Substitutions in a minibinder against a nuclear transport factor 2 family protein

The target was a nuclear transport factor 2 family protein from Nocardiaceae.

Target sequence: MSDFQNSSAAAQVRALIGAHTQAQDAGRTEEIVDLYTVDGVLDVPGFGQITGRDALRAAFEGWVPTTPQRHLVANTLITVDSDDEATASSDVAFFQRGESGWAVKVLGKYEDTLRLQDGRWRFAKRATTYQA

Starting binder: SEEEEKAREYLENSVEIMYIIYSDSSEEVVDKVFAGFERMIKALGKSSGRFSEKEVKLMIEMLPEFKEAFKERMRKEKAAKEAAQ

The predicted pose of the binder on its target:
Amino acid sequence: MSDFQNSSAAAQVRALIGAHTQAQDAGRTEEIVDLYTVDGVLDVPGFGQITGRDALRAAFEGWVPTTPQRHLVANTLITVDSDDEATASSDVAFFQRGESGWAVKVLGKYEDTLRLQDGRWRFAKRATTYQA
Amino acid sequence: SEEEEKAREYLENSVEIMYIIYSDSSEEVVDKVFAGFERMIKALGKSSGRFSEKEVKLMIEMLPEFKEAFKERMRKEKAAKEAAQ
């Protein structure tokens, strides 16, 4: 894979990660689901693995924001593993405005597996862990 | 039963995460969050095969108990904070 192809893939993966957070915090469920492969997996503490389009849609519909919130994702390391596979590791801070104002509710990490599907990079899996 | 234990364990684990996130929310927000959770549980039974129909039914039947316990926990923690001021 050429340096240009690797640079483009990494840029697309980074954009994909940003798109996920923006759609999620805006409650745009179908945009989130479209970012996953058809058989995509989300693994979330407490809720376990959520696999496939219908289950992902239901989960993100259930998690549509009821109060202002922001996921801030940073320190992302991206490896382009092949023409159609990549992995990413990120830190995440989740903020929500509660009755007492804005607070950090969760600090954690994303371990993402990305796959090129239908001409677009998509999440094959996102595994979340929380910092105790 | 085995199904009841699986249903309760799932709800205990998931609701604990929800508490971390929503413990400083209004009770109206908590109602909406639990309504969304109910929809998610139903969809997980239909589409993923992760839970049997019986397990889904048991979880739905348990949700009101978990929601009321959630709210009572919030009220107790708020009262304790106010008493410590």

All structures and outcomes here are computed predictions, and none was checked by experiment.

1. The first step changed the starting binder, which served as the running best, from S to D at position 26. This loop serine had only grazed the target's E99. For this binder, the substitution was predicted to hinder binding and was dropped. D26 brought a negative charge close to E99, and the binder's D24 stopped packing against the target's S100, suggesting that repulsion unsettled the loop.

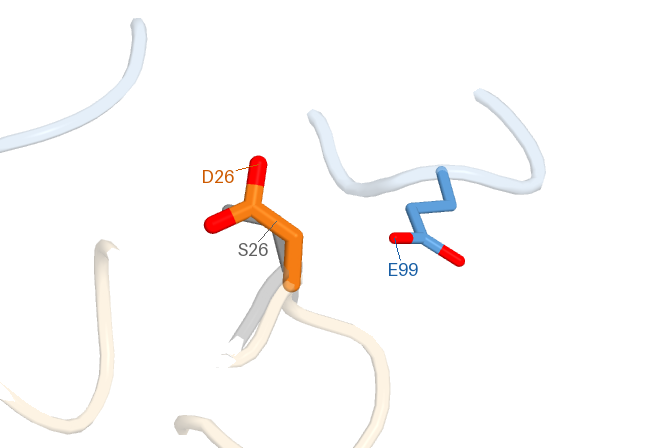
S to D at position 26 beside E99, with the old side chain gray, the new one orange and target residues blue. Throughout, dashed lines are the polar contacts of just the one model drawn; a bond that most other predictions lack is treated as absent in the text.

2. Helix 2 received V to I at position 29 and L to H at position 44. V29 had rested on the target's T67, and L44 had brushed its I50 and A55. The modelled complex was likely looser than with the running best, so neither was kept. I29 added the target's T66 and H44 packed against I50, but the binder's D24 lost packing on E99 and its R50 lost a hydrogen bond to the Q49 backbone. Those losses may have outweighed the gains.

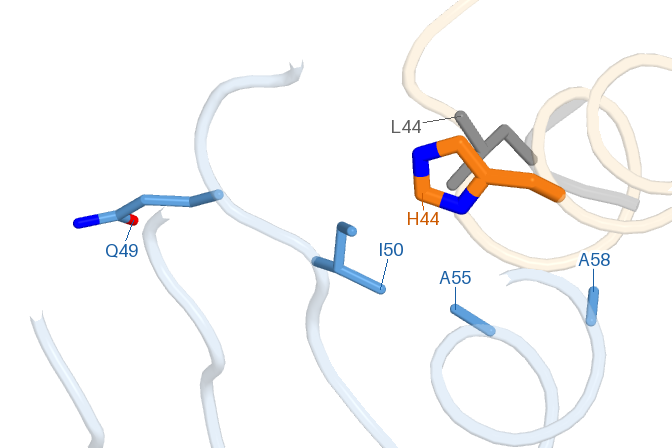
L to H at position 44, with the target's Q49, I50, A55 and A58.

3. V to I at position 29 was paired with M to K at position 40. V29 had contacted the target's T67, while M40, also in helix 2, had nestled among its F47, A58, A59 and W63. With these substitutions, the binder appeared in the prediction to bind far less tightly, and both were discarded. No reliable pose emerged. Burying a charge among nonpolar residues was a plausible cause, although lysine was not tested alone.

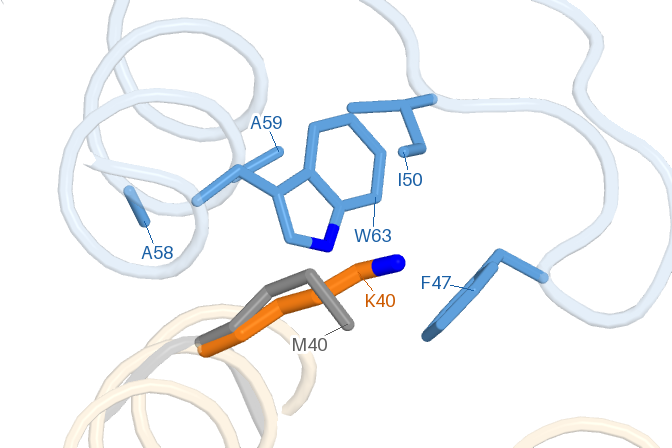
M to K at position 40, overlaid on the earlier pose, with the target's F47, A58, A59 and W63.

4. Next came I to L at position 17 and D to N at position 24. I17, in helix 1, had packed against the target's P45, F47 and Y130. D24 had lain along the target's G98 to S100 loop, hydrogen bonding with E99 and S100. The pair was predicted to hinder binding severely and was dropped. L17 lost P45, and N24 left the loop, only skimming the target's K105. Losing that polar anchor probably mattered, though its cost could not be separated from leucine's.

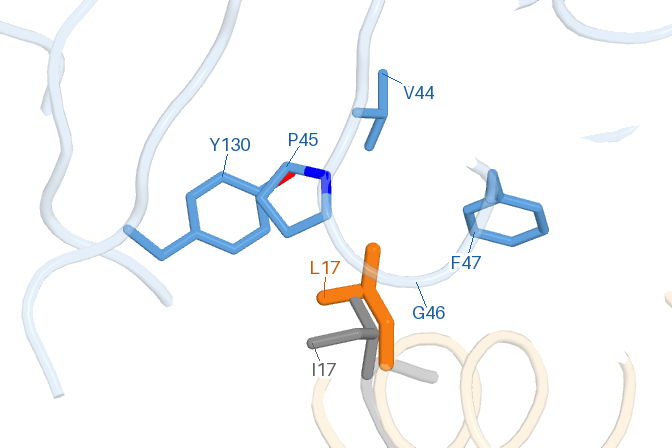
I to L at position 17, with the target's P45, F47 and Y130.

5. This step made D to H at position 24 and F to W at position 37. D24 had held the target's E99 and S100, and F37, in helix 2, had leaned on its F47. The computed complex was likely much looser than with the running best, which stayed in place. H24 traded the loop for a hydrogen bond to the target's K105. W37 retained F47, but the binder's M40 lost the target's W63. A poorer fit at either site could have contributed.

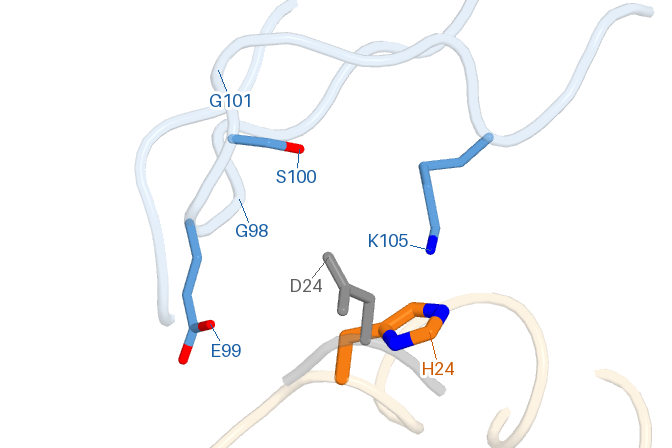
D to H at position 24, with the target's G98 to G101 and K105.

6. The substitutions were F to D at position 37 and M to A at position 40. Both original residues had packed on the target's F47, with M40 also reaching A58, A59 and W63. With these, the modelled binder appeared to bind far less tightly, and neither was retained. It could not be placed with confidence, presumably because a charge and a small methyl group were poor replacements for two large hydrophobic side chains.

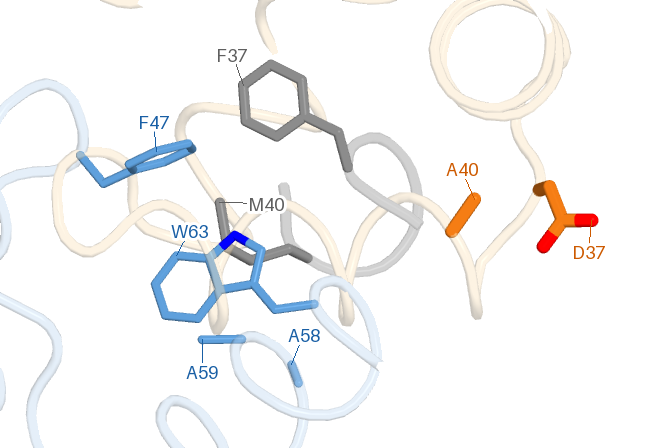
F to D at position 37 and M to A at position 40, overlaid on the earlier pose, with the target's F47, A58, A59 and W63.

7. M to R at position 40 was tried alone, replacing the side chain that sat among the target's F47, A58, A59 and W63. For this binder, arginine was predicted to hinder binding severely and was rejected. Again there was no dependable pose. One substitution had been enough, supporting the inference that this nonpolar patch tolerated a buried charge poorly.

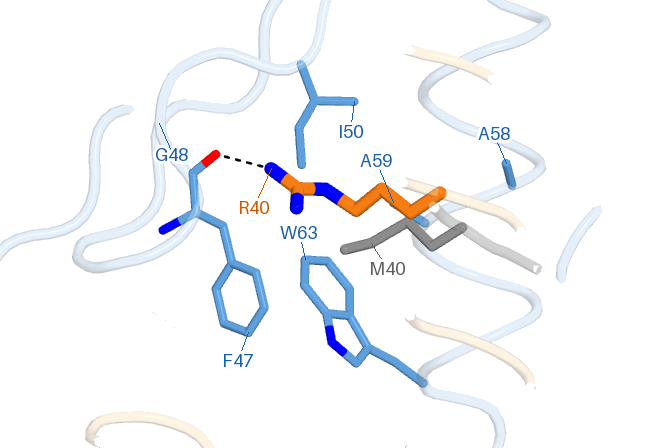
M to R at position 40, with the target's F47, A58, A59 and W63.

8. Further along helix 2 came A to I at position 43 and L to V at position 44. A43 had packed on the target's A58, and L44 had lightly touched its I50 and A55. The predicted complex was likely looser than with the running best, so both were dropped. The new residues found no new partners, while the binder's S14 and R50 lost hydrogen bonds to the target's G46 and Q49, respectively. Two β-branched residues may have seated the helix less well.

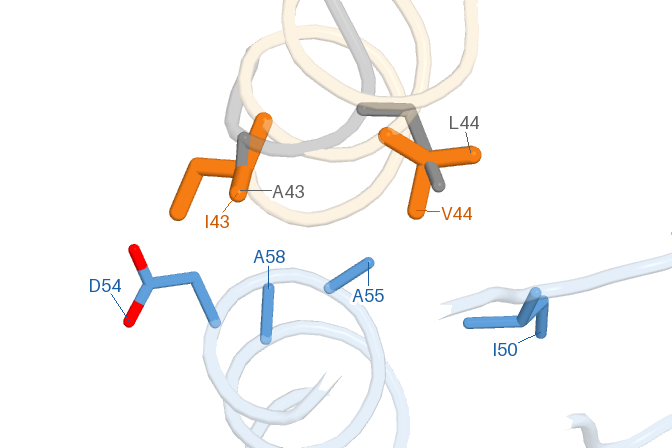
A to I at position 43 and L to V at position 44, with the target's I50, A55 and A58.

9. V to Q at position 29 replaced the valine resting on the target's T67. With glutamine, the binder appeared in the model to bind less tightly, and valine stayed. Q29 moved to the target's T66, which also gained contacts with the binder's Y22 and S25. However, Y22 left the target's Q96, and the binder's D24 lost G98 and its backbone-to-backbone hydrogen bond with E99. The rearrangement seemed to weaken the loop anchor.

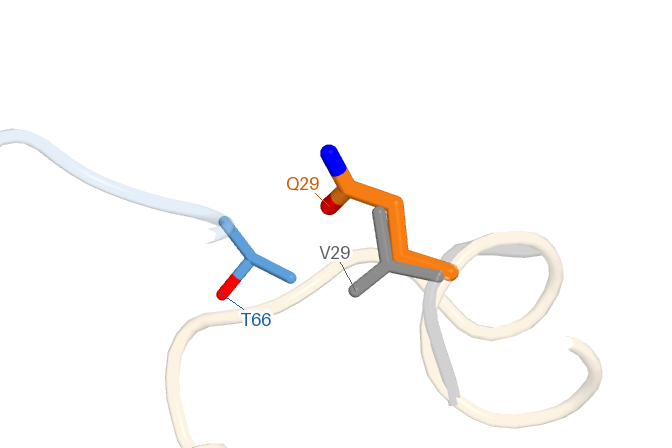
V to Q at position 29 beside the target's T66, with the old binder overlaid on the new pose.

10. This step combined I to F at position 20, in helix 1, with K to R at position 32, in helix 2. I20 had grazed the target's K105 and V106, and K32 had packed on its T66. The combination was predicted to hinder binding and was set aside. R32 kept T66, F20 merely brushed K105, and the binder's I17 lost the target's F47. The ring may have shifted helix 1 without finding useful packing.

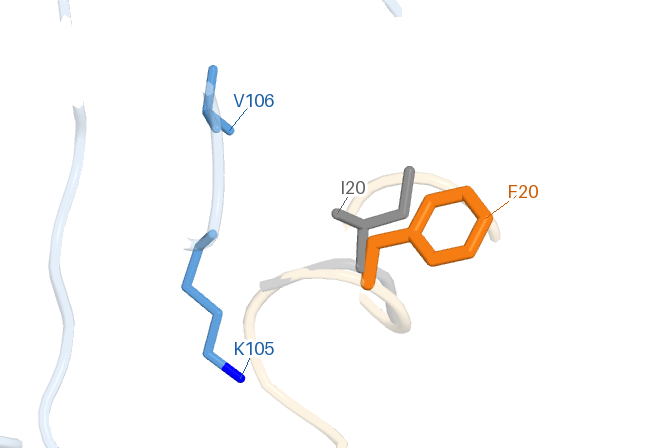
I to F at position 20, with the target's K105 and V106.

11. R to N at position 39 altered a helix 2 residue in faint contact with the target's A58 and E61. The modelled complex was likely no different in strength from that with the running best, which was retained. N39 only skimmed A58, suggesting that arginine had gained little from the nearby glutamate.

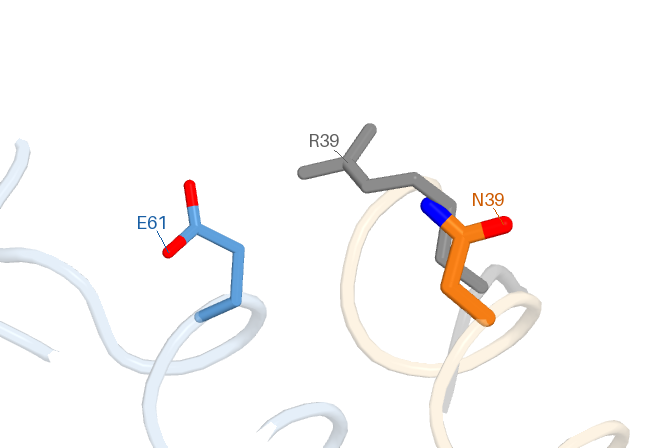
R to N at position 39, with the target's E61.

12. I to T at position 20 accompanied D to E at position 24. I20 had brushed the target's K105 and V106, and D24 had hydrogen bonded with its E99 and S100. With this pair, the binder appeared in the prediction to bind less tightly, and neither was adopted. T20 just reached K105, while E24 kept the charge but lost the hydrogen bonds. Aspartate's precise geometry probably mattered, although position 24 was never changed alone.

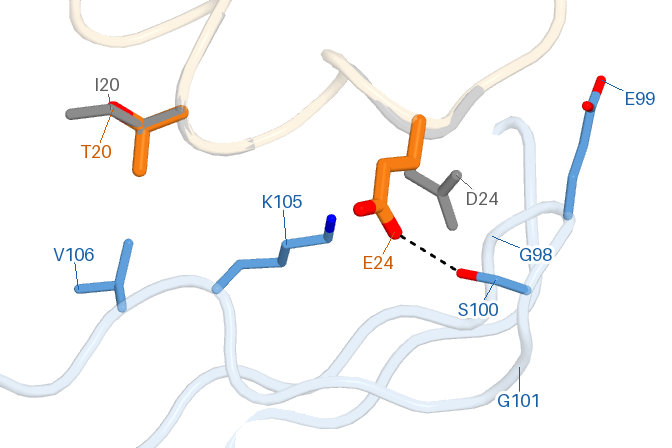
I to T at position 20 and D to E at position 24, with the target's G98 to G101, K105 and V106.

13. M to W at position 40 revisited the residue packed against the target's F47, A58, A59 and W63. For this binder, tryptophan was predicted to hinder binding and was dropped. W40 kept F47 and A59 and reached the target's I50, but lost A58 and W63. Being hydrophobic, it probably suited the patch better than a charge, while its rigid ring fitted less well than flexible methionine.

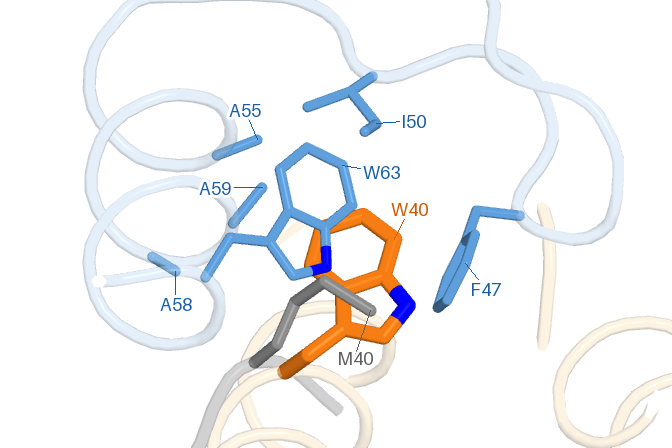
M to W at position 40, with the target's F47, I50, A58, A59 and W63.

14. Helix 1 received N to T at position 13 and S to Y at position 14. N13 had packed on the target's G46, while S14 had shared a backbone hydrogen bond with G46 and touched F47. The computed complex was likely about as tight as with the running best, so the pair was not taken up. Y14 packed on G46 and F47 and hydrogen bonded to the target's W63, but T13 drew back from G46, and the binder's I17 and M18 lost F47. Gains and losses apparently cancelled.

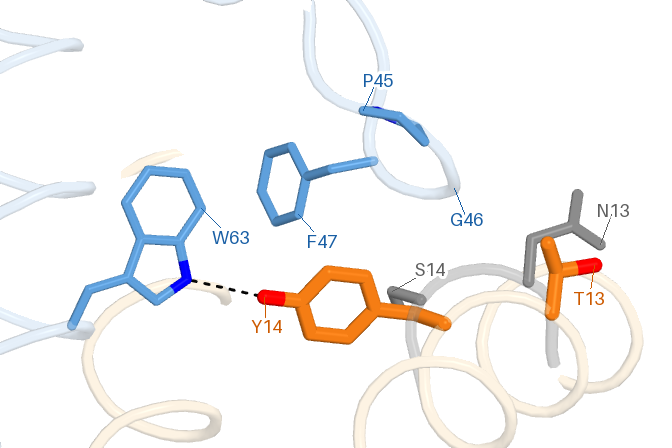
N to T at position 13 and S to Y at position 14, with the target's G46, F47 and W63.

15. I to M at position 20 was combined with R to Y at position 50. I20 had grazed the target's K105 and V106, and R50, in a loop, had packed on its G48 and hydrogen bonded to the F47 and Q49 backbone. With these, the modelled binder appeared to bind more tightly and became the running best. M20 reached the target's Y130, and Y50 preserved the hydrogen bonds while packing on Q49. The binder's V33 and L44 also settled against the target's T66 and A58, respectively. Broader packing likely helped, though neither substitution could be credited alone.

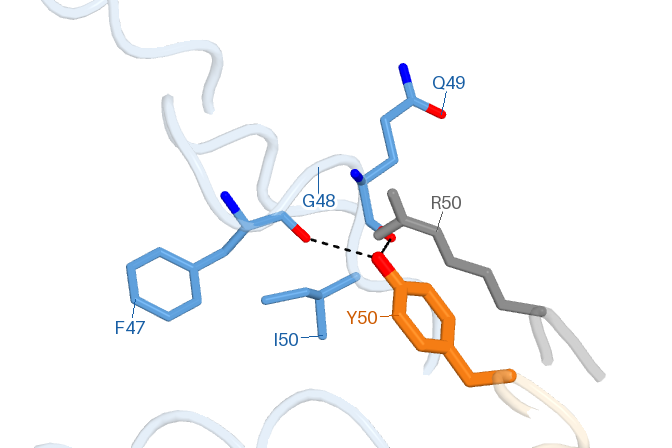
R to Y at position 50, with the target's F47, G48 and Q49.

16. On that design, G to K at position 36 replaced a helix 2 glycine that had scarcely met the target's G62. For this binder, lysine was predicted to help binding and was carried forward. K36 packed on G62 and hydrogen bonded to the target's V64 backbone, although the binder's M18 lost F47. The long side chain probably filled a gap and offered its amine to a free carbonyl, and it may also have steadied the helix.

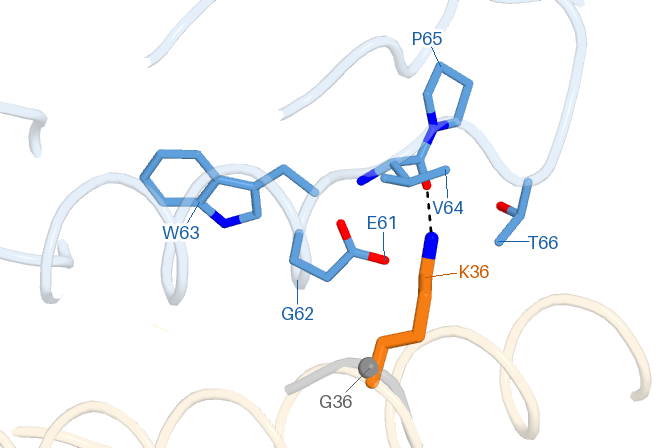
G to K at position 36, with the target's G62, V64 and T66.

17. The updated binder received S to V at position 47 and Y to M at position 50. S47, in helix 2, had brushed the target's D54 and A55, while Y50 had packed on its Q49 and I50 and hydrogen bonded to the Q49 backbone. The predicted complex was likely tighter than with the running best, and both were kept. V47 packed on D54 and A55, and M50 lay against I50 without the hydrogen bond. Elsewhere, the binder's M20 gained the target's V106, and its V29 and K32 gained T66. Better nonpolar packing may have repaid the lost bond, with each substitution's share unresolved.

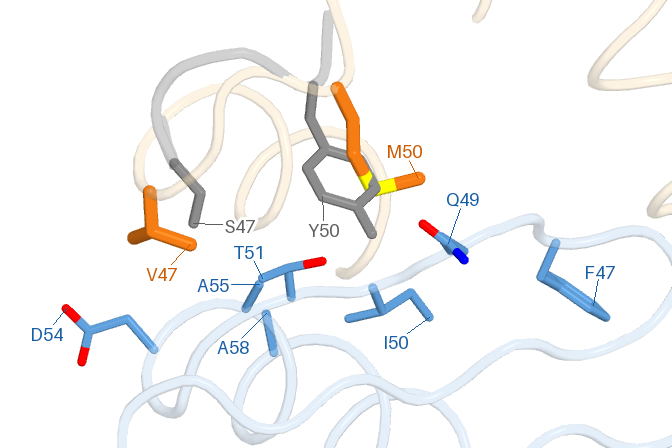
S to V at position 47 and Y to M at position 50, with the target's Q49, I50, D54 and A55.

The best design overall carried M20, K36, V47 and M50. It was predicted to bind far better than the starting binder, with a confidently modelled interface.

Final binder: SEEEEKAREYLENSVEIMYMIYSDSSEEVVDKVFAKFERMIKALGKVSGMFSEKEVKLMIEMLPEFKEAFKERMRKEKAAKEAAQ

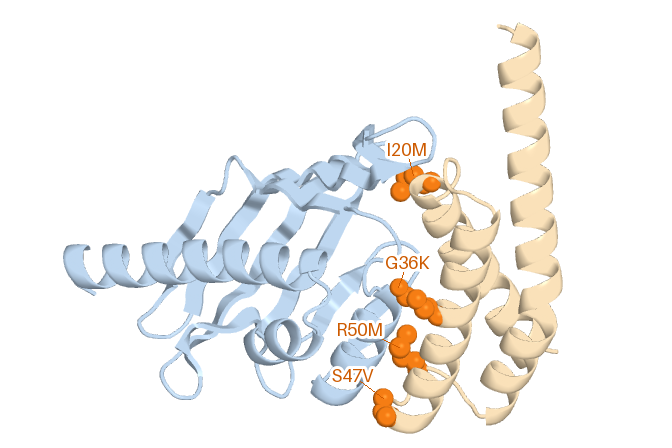
The final complex, with the target pale blue, the binder pale orange and the substituted side chains as orange spheres.

The predictions favored a binder that surrounded the target's F47 with Y10, S14, I17, F37 and M40, and held the target's E99 and S100 through D24. Position 40 needed a flexible hydrophobic side chain, and every design lacking aspartate at 24 fared worse, though always alongside another substitution. Around these anchors, the models favored lysine at 36 reaching the target's V64 backbone and valine at 29 against its T66 and T67. As parts of paired substitutions, they also favored methionine at 20 against the target's V106 and Y130, valine at 47 against its D54 and A55, and methionine at 50 against its I50. They argued against a charge or a bulky ring at 40, an acid at 26 beside the target's E99, and new contacts made at the expense of the D24 anchor.